# Reading a Basic Surface: An Antibody Fv Against Ribosomal Protein L17

How does a protein hold on to a surface crowded with positive charge? The site here is rich in arginine and lysine, which invite acidic partners. Among them lie an exposed tyrosine, some threonines and a few greasy side chains, which want close, well-shaped contact instead. A binder has to satisfy both demands at once.

The target is 50S ribosomal protein L17 from the Parcubacteria group, a protein of the large ribosomal subunit.

Target sequence: MRHRKKRAILDRKSGPRTGLLRSLFRALITYGHITTTTARAKAVRAMAEKALSTASTPTLSHRRILIELTGSPQLVARTIETAKKYEHRNSGYIRIYRRMHRKGDGAQTVTVTLLHN

The binder is an antibody Fv, a heavy and a light variable domain.

Starting design: VH: EVQLQESGPSLVKPSQTLSLTCSVTGDSDSDTLRSWIRKFPGNKLEYMGYILDSEVFSYHPSLKSRISITRDTSKNQYYLQLNSVTTEDTATYYCARYPLDYWGQGTSVTVSS VL: DIVLTQSPATLSVTPGDSVSLSCRASQSVGDYFHWYQQKSHESPRLLIKYAKELVSGIPSRFSGSGSGTDFTLSINSVETEDFGMYFCQQSRSPPITFGGGTKLEIK

Folding the sequences together gives this model.
């Protein structure tokens, strides 16, 4: 029998949650606001606060951190531009507004938005 | 090159459901918001809504009771359903991705008896 | 809903003229504000994003300015291919809304 092979091709995804958070962050930065569940809103706020804080000092090493975090060099450029609008702020870039009921499972929904500079 | 293409009926009777498909090719970035926009006679544009996935979507408030946007990532397609149409739903329908940098060519839909 | 009011509704010009198209928002949209061109029988084309960022491939004669509530699209030395409809759009607050359009036509 010559089929001695490792089944070591493991699908080592960071999980759907990481790809989802990247997608939510992209929507938040490019769209300016997104409507989703409370749990997802809190998760993307945490990521966005980290990303915008990092982007406030756009050194080469911080750009690399942002590329790894977001998965998109184009999104990094918009993130840096967005961070410039919070020149005298180190946190509090994101607000969660308004609870809404969605069709489906009845989970509460919220709108996550970038604060007005 | 990102290309989006609408498909579906050009004529729908009042009270029926309008169903459209957007087929996406050349988009390596499948994680953008998939959008539907319509343009009424008289050049008025309306952003109907978006979908990213089953838990991330939003609809224009005036359409909320009648609209559904769904997506099949395995086919690179997303869909518009608009229930209980009237002649006021006559428009050119566009699919696009957000930010609205790529649009389909548009499909004209007439709601008429 | 944030209402976007474009003026003028129609702007008749001769090629070579420089023009400005105005869009006013009913409340502040920051820089979440964008400009589109739509020629006859074509889909809308994004020209300017985030109030002033020229989209790749758009001629440099196009520029955007403004923030908050008052926005301007400027075309320096209009060319014949520039005639058509121009729409503004805000994405600061749901729902996304568009202006009623300005028609740029040959005099």
């Amino acid at each position: 029998m010559r089929h001695r092979k490792k089944r070591a091709i493991l699908d080592r995804k960071s999980g759907p949650r990481t790809g989802l958070l990247r997608s939510l962050f992209r929507a938040l930065i490019t769209y300016g606001h997104i409507t989703t569940t409370t749990a997802r809103a809190k998760a993307v706020r945490a990521m966005a606060e980290k990303a915008l804080s990092t982007a406030s000092t756009p050194t080469l090493s911080h750009r690399r951190i942002l590329i790894e975090l977001t998965g998109s060099p184009q999104l990094v450029a918009r993130t840096i531009e967005t961070a410039k609008k919070y020149e005298h702020r180190n946190s509090g870039y994101i607000r969660i507004y308004r609870r809404m009921h969605r069709k489906g499972d009845g989970a509460q929904t919220v709108t996550v938005t970038l604060l007005h500079n | 090159e990102v290309q989006l293409q609408e498909s579906g009926p050009s004529l729908v009777k009042p009270s029926q459901t309008l169903s459209l498909t957007c087929s996406v090719t050349g988009d390596s970035d499948s994680d953008t918001l998939r959008s539907w926009i319509r343009k009424f006679p008289g050049n008025k544009l309306e952003y109907m809504g978006y979908i990213l996935d089953s838990e991330v979507f939003s609809y224009h408030p005036s359409l909320k009771s009648r609209i559904s946007i769904t997506r099949d990532t395995s086919k690179n397609q997303y869909y518009l359903q608009l229930n209980s149409v009237t002649t006021e739903d006559t428009a050119t329908y566009y699919c696009a991705r957000y930010p609205l940098d790529y649009w389909g060519q548009g499909t004209s839909v007439t709601v008429s008896s | 809903d944030i209402v976007l009011t474009q003026s003028p509704a129609t702007l008749s010009v001769t090629p070579g003229d420089s023009v400005s198209l105005s869009c006013r928002a009913s409340q502040s949209v920051g820089d979440y504000f964008h400009w589109y061109q739509q020629k006859s029988h074509e889909s809308p084309r994004l020209l300017i994003k985030y109030a002033k960022e020229l989209v790749s491939g758009i001629p440099s004669r196009f520029s955007g300015s403004g923030s908050g509530t008052d926005f301007t699209l400027s075309i320096n030395s209009v060319e014949t291919e520039d005639f058509g409809m121009y729409f503004c759009q805000q994405s600061r607050s749901p729902p996304i809304t568009f202006g009623g359009g300005t028609k740029l036509e040959i005099k």

Binder residues carry the prefix H: or L:, and target residues carry none. Numbering runs sequentially along each chain, not by an antibody scheme. Every structure and every outcome below is computed, judged from modelled complexes rather than measured, so whether any design really binds is unknown.

In the starting model, H:D29 pairs with R26, H:D53 and H:E55 with R40, and L:D31 with R78 and K85. Y31 sits in the middle, touched by both chains. Each mutant starts from the working design, the best so far.

## 1. L:G30S

What is the verdict on L:G30S? Beneficial, by prediction, and the serine joins the working design. Position 30 is in the first light-chain loop, at the edge of the interface. Glycine only grazes H116; serine grazes K85 as well. A small polar side chain probably suits this charged rim, though the contact is slim, and L:R92 loses a hydrogen bond to T113 in the same model. The contacts only partly explain the gain.

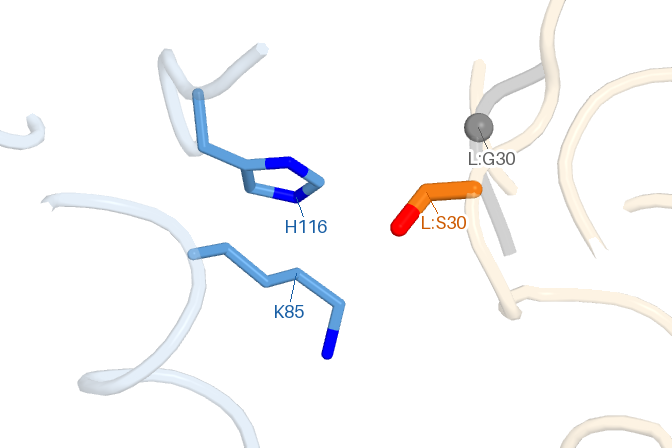
Close-up of L:G30S, with the old side chain in gray, the new one in orange and target residues K85 and H116 in blue. Here and below, any dashes link polar atoms that lie close in one sampled model; the text follows the consensus of the predictions, so the two can differ.

## 2. H:D31S/E55I

What does the double mutant H:D31S/E55I do to binding? It is predicted to reduce it, so neither mutation is kept. H:D31, in the first heavy loop, bonds to S23 and pairs with R26; serine keeps only a hydrogen bond and contact with R26. H:E55, in the second loop, pairs with R40, and its backbone bonds to T36. Isoleucine still touches R40 but cannot pair with it. Lost negative charge is a likely reason, though the two changes cannot be separated.

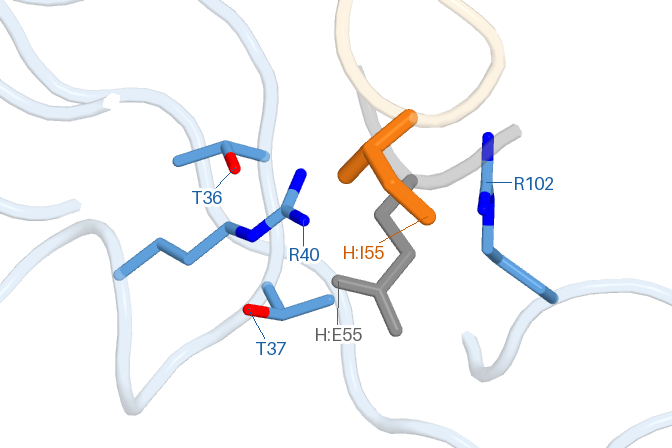
Close-up of H:E55I, with target residues T36, T37, R40 and R102.

## 3. L:S91Y

Does L:S91Y compromise binding? Yes, severely, according to the prediction, and serine stays. This residue sits in the third light loop, where its backbone bonds to H33. With tyrosine there, the model no longer settles on a trustworthy arrangement, so no new contacts can be read. The likely trouble is size: a large ring replaces one of the smallest side chains in a place already close to the target.

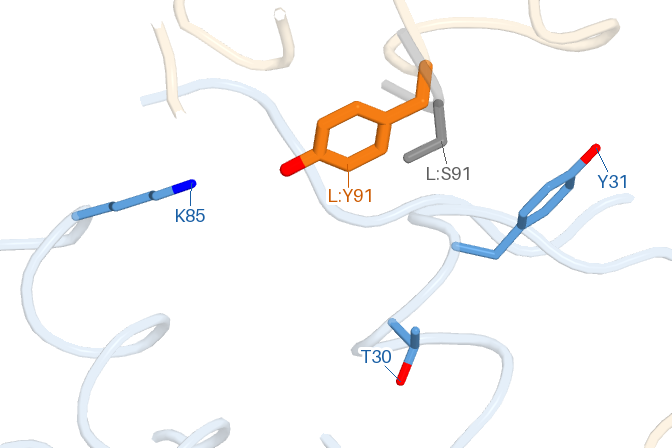
Close-up of L:S91Y, with target residues T30, Y31 and K85.

## 4. H:D31T/Y98V

How do H:D31T and H:Y98V together affect the bound state? It is predicted to be stabilised, and both mutations enter the working design. That may surprise you. H:T31 gives up the pairing with R26 and simply rests against S23. In the third heavy loop, H:V98 loses tyrosine's hydrogen bond to the backbone of T30 but keeps its contact with Y31. Meanwhile H:Y47 gains a hydrogen bond to Y31, and L:S91 now touches that ring. Better engagement of Y31 may be what pays, but the credit belongs to the pair.

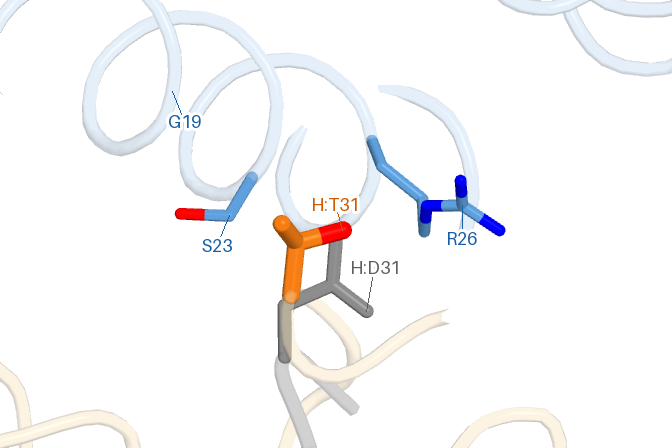
Close-up of H:D31T, with target residues G19, S23 and R26.

## 5. H:P99L

What is the verdict on H:P99L? Neutral: predicted binding hardly moves, and proline is retained. Position 99 is beside H:V98 in the third heavy loop. Proline just brushes T30, whereas leucine rests firmly on it and its backbone bonds to Y31. Shouldn't that help? The contacts look richer, and they don't explain why the prediction fails to improve.

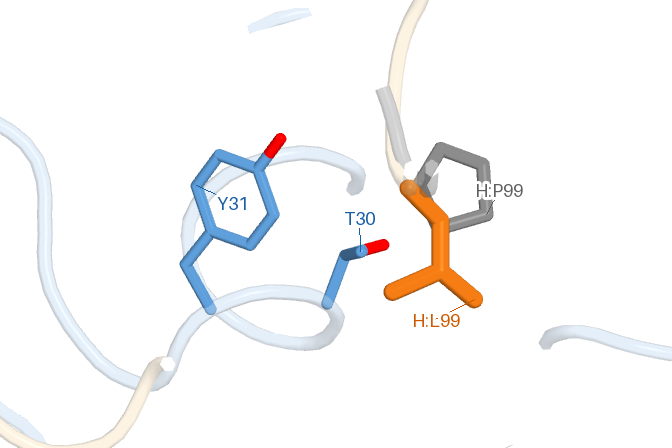
Close-up of H:P99L, with target residues T30 and Y31.

## 6. L:S30R

What is the binding consequence of L:S30R? Greatly reduced binding, the model predicts, so the serine from the first mutant remains. It lies lightly against K85, H116 and N117. Arginine leaves no reliable arrangement to inspect. Charge offers a plausible reason: a positive side chain is being pushed towards K85, which is positive too.

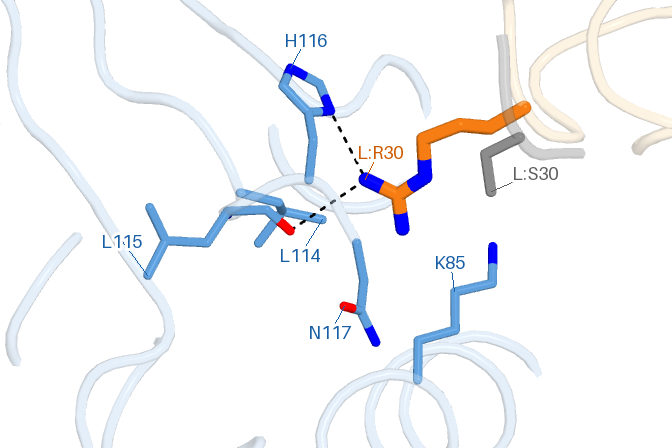
Close-up of L:S30R, with target residues K85, L114, L115, H116 and N117.

## 7. H:D29E/L:Y32F

Do H:D29E and L:Y32F, made together, compromise binding? Yes, and by a wide margin in the prediction; both are dropped. H:D29 pairs with R26, and glutamate keeps the charge on a longer side chain. L:Y32, in the first light loop, touches Y31, G32 and H116 and hydrogen-bonds to H116; phenylalanine keeps the ring but lacks the hydroxyl. That lost bond may matter, but the new interface is not modelled reliably, and the pair can't be untangled.

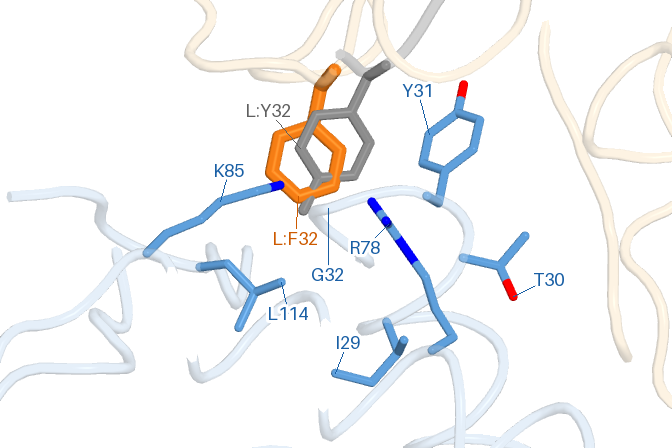
Close-up of L:Y32F, with target residues I29, T30, Y31, G32, R78, K85 and L114.

## 8. L:Y50Q

How does L:Y50Q change the bound state? It is predicted to be strongly destabilised, so tyrosine stays. This is the second light loop, where L:Y50 hydrogen-bonds to the backbone of T30 and lies against R78. No dependable pose emerges with glutamine. Glutamine can still form hydrogen bonds, so perhaps what is missed is the broad, largely nonpolar surface that tyrosine offers.

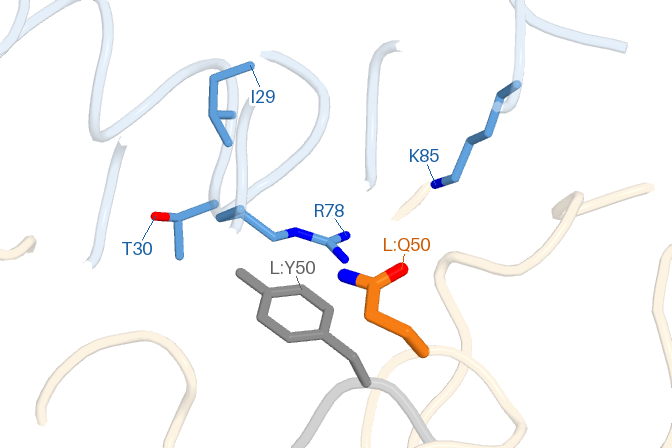
Close-up of L:Y50Q, with target residues I29, T30, R78 and K85.

## 9. L:Y50I/S91D

What is the verdict on L:Y50I/S91D? Strongly detrimental, by prediction, and neither mutation is adopted. Isoleucine at 50 is nonpolar but cannot make tyrosine's side-chain bond to T30. Aspartate at 91 puts a charge where a small neutral serine touches Y31 and bonds to H33 through its backbone. The charge may be unwelcome beside that ring, but the model is too uncertain to show new contacts or to divide the blame.

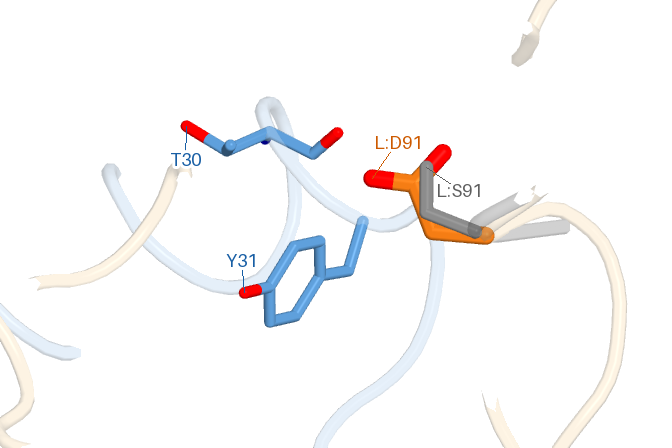
Close-up of L:S91D, the variant laid onto the earlier design's pose, with target residues T30 and Y31.

## 10. H:L52Y

What does H:L52Y do to binding? It is expected to weaken it greatly, so leucine stays. H:L52, in the second heavy loop, sits against S23. Tyrosine touches S23 too, and adds L20. More contact, yet a much poorer prediction? The listed contacts don't account for it. Tyrosine's extra bulk may fit badly here, but that is only an inference.

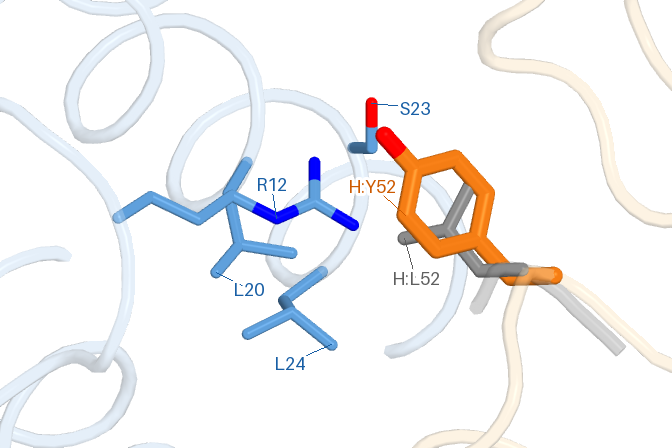
Close-up of H:L52Y, with target residues R12, L20, S23 and L24.

## 11. H:T32A/L:S91R

Is binding compromised by H:T32A with L:S91R? Yes, heavily, in the prediction, and the working design is unchanged. H:T32 touches R26 from the first heavy loop, and alanine is smaller. L:R91 replaces a small neutral side chain with a long positive one on a surface already rich in positive charge. That is a reasonable suspect, but the pose is unreliable and the mutations come as a pair.

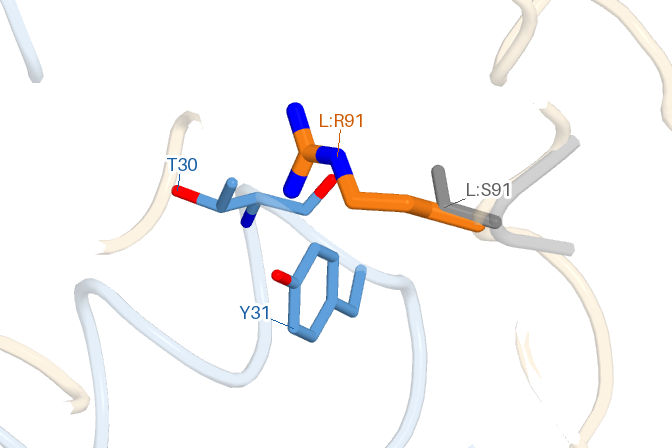
Close-up of L:S91R, the variant laid onto the earlier design's pose, with target residues T30 and Y31.

## 12. L:Y50V

We return to position 50: how does L:Y50V affect the bound state? It is predicted to be essentially unaltered, and tyrosine is kept. Valine loses the hydrogen bond to T30's backbone but still rests on T30 and R78. Elsewhere there is a trade: H:T31 and H:L52 reach L20 and H:P99 settles on T30, while H:D29 loses its pairing with R26 and H:L33 its contact with A27. A nonpolar side chain seems tolerable here, even without the ring.

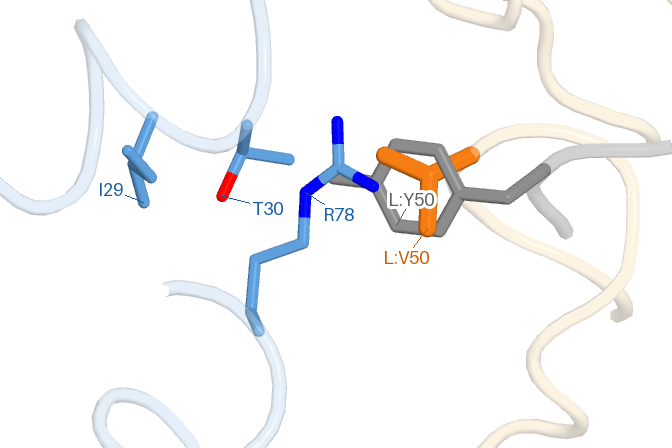
Close-up of L:Y50V, with target residues I29, T30 and R78.

## 13. H:D53N/L:I96V

What is the verdict on H:D53N/L:I96V? Very detrimental, by prediction, and both are rejected. H:D53 pairs with R40; asparagine, with no charge, merely grazes L20. In the third light loop, valine touches Y31 just as isoleucine does. H:E55 also loses contact with T37. The missing charge is the clearest change, though the pairing of mutations leaves it unproven.

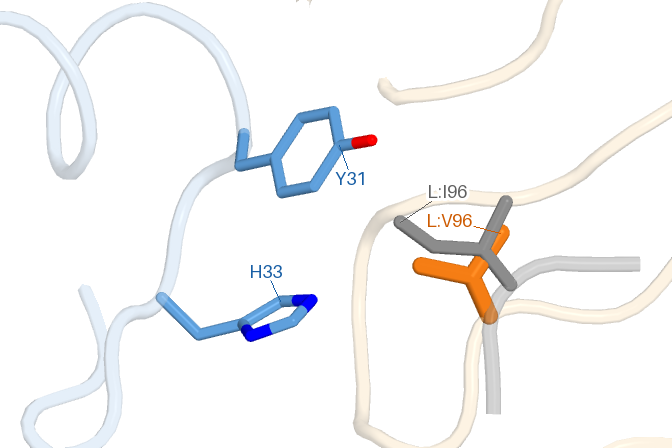
Close-up of L:I96V, with target residues Y31 and H33.

## 14. H:P99N

And binding with H:P99N? The model predicts a large reduction, so proline stays again. Asparagine lightly meets T30 and Y31, and the backbone of H:V98 even gains a bond to Y31. Nothing obvious is lost, so the contacts don't explain the fall. Since leucine is tolerated here, asparagine's polarity may be the problem.

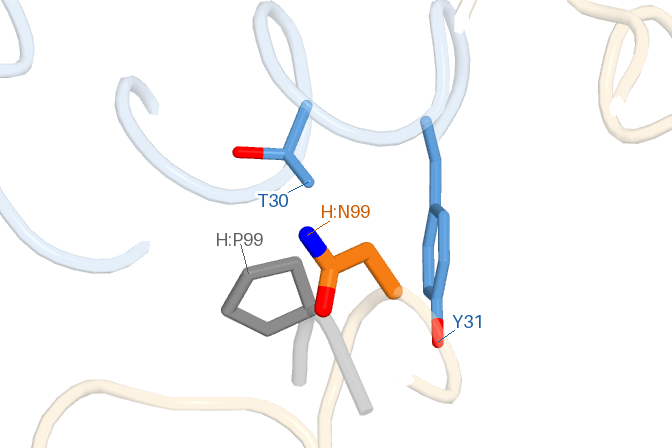
Close-up of H:P99N, with target residues T30 and Y31.

## 15. H:V56F/L:Y50N

Do H:V56F and L:Y50N compromise binding? Yes, badly, the prediction says, and neither goes forward. H:V56, in the second heavy loop, touches L24; phenylalanine adds I34. L:N50 still touches R78 but loses the bond to T30. Small and polar, it covers less nonpolar surface than tyrosine, which may contribute. The pair doesn't tell us how much.

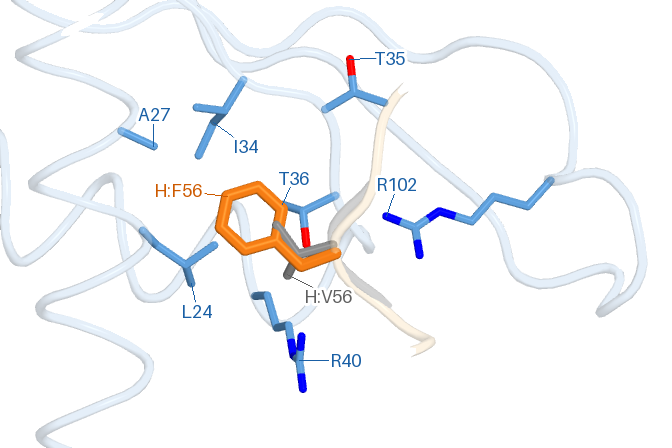
Close-up of H:V56F, with target residues L24, A27, I34, T35, T36, R40 and R102.

## 16. H:L33Y/L:R92L

How do H:L33Y and L:R92L affect the bound state? It is predicted to be destabilised, so both are set aside. H:Y33 touches A27, as leucine does. L:R92 bonds to the backbone of H116; leucine instead touches G32 and H116, and its backbone bonds to H33. Around it, L:Y32 leaves H116 for I29 and L114, and H:T31 loses S23. Losing arginine's polar side chain may disturb this corner, but neither mutation is isolated.

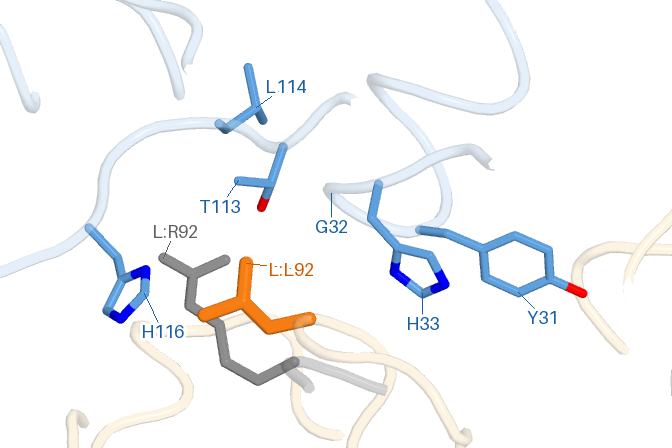
Close-up of L:R92L, with target residues Y31, G32, H33, T113, L114 and H116.

## 17. L:S91T

What is the verdict on L:S91T? Beneficial, by prediction, and threonine enters the working design. The contacts are the same in kind: the side chain touches Y31 and the backbone bonds to H33. What differs? Threonine is only slightly larger, still neutral, and carries one extra methyl group, which may fill space beside Y31 a little better.

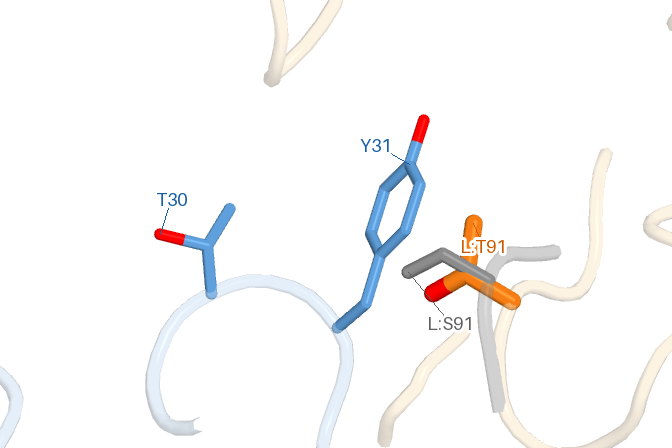
Close-up of L:S91T, with target residues T30 and Y31.

## 18. H:T31L/V56T

What does H:T31L/V56T do to binding? It is predicted to enhance it, and both mutations are carried forward. H:L31 gives up threonine's hydrogen bond to R26, rests on G19, and bonds to S23 through its backbone. H:T56 touches L24, I34 and T36 and hydrogen-bonds to T36 and R40, while H:L52 gains L24. Threonine's mix of methyl and hydroxyl plausibly suits this mixed patch, but the gain belongs to the pair.

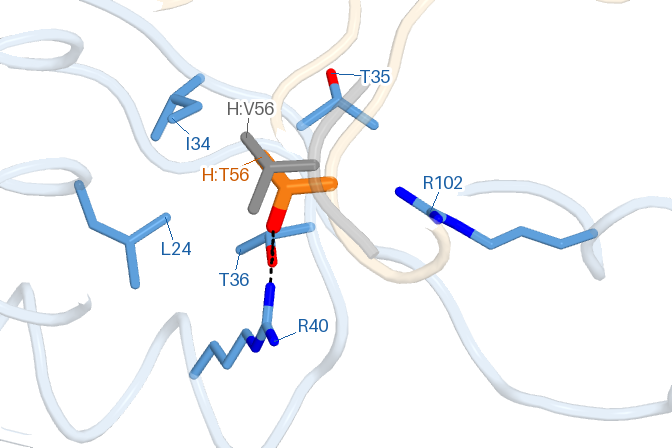
Close-up of H:V56T, with target residues L24, I34, T35, T36, R40 and R102.

## What this target wants

The last mutant is the overall best, and its predicted binding is far better than the start's. It carries H:D31L, H:V56T, H:Y98V, L:G30S and L:S91T.

Final design: VH: EVQLQESGPSLVKPSQTLSLTCSVTGDSDSLTLRSWIRKFPGNKLEYMGYILDSETFSYHPSLKSRISITRDTSKNQYYLQLNSVTTEDTATYYCARVPLDYWGQGTSVTVSS VL: DIVLTQSPATLSVTPGDSVSLSCRASQSVSDYFHWYQQKSHESPRLLIKYAKELVSGIPSRFSGSGSGTDFTLSINSVETEDFGMYFCQQTRSPPITFGGGTKLEIK

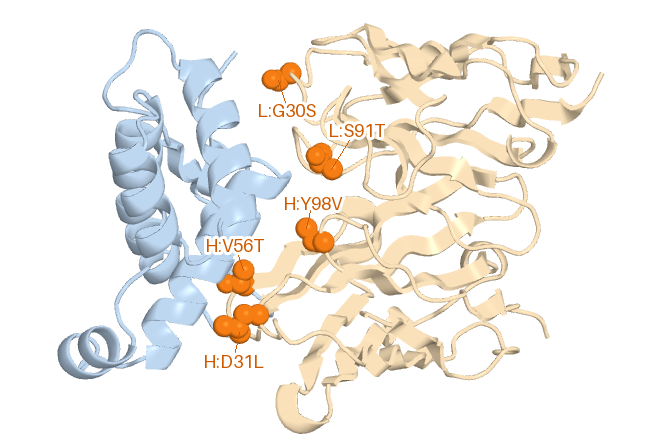
The whole final complex, target in pale blue and binder in pale orange, with the side chains that differ from the start as orange spheres.

So what do the predictions favor? First, acids facing the basic residues: H:D29 towards R26, H:D53 and H:E55 towards R40, L:D31 towards R78 and K85. The mutants that alter the first three all fare worse, but always in pairs, and L:D31 is never tested. Not every acid is needed, since position H:31 does well as threonine and then leucine, each within a favorable pair.

Second, close contact around Y31. L:91 wants a small, neutral side chain, with threonine ahead of serine; tyrosine fails alone, and aspartate and arginine fail in pairs. H:98 accepts valine, and L:96 is best left as isoleucine. H:99 tolerates proline or leucine but not asparagine.

Third, fitted nonpolar or mixed surfaces. Keep leucine at H:52, where tyrosine does badly, and threonine at H:56. L:50 accepts tyrosine or valine; glutamine fails there, and asparagine fails in a pair. Tyrosine at L:32 and arginine at L:92 are the safer choices, though their replacements are tested only in company.

What should you avoid? Positive charge at L:30 near K85, where serine serves well; bulk at L:91; and the belief that more contacts always mean better predicted binding.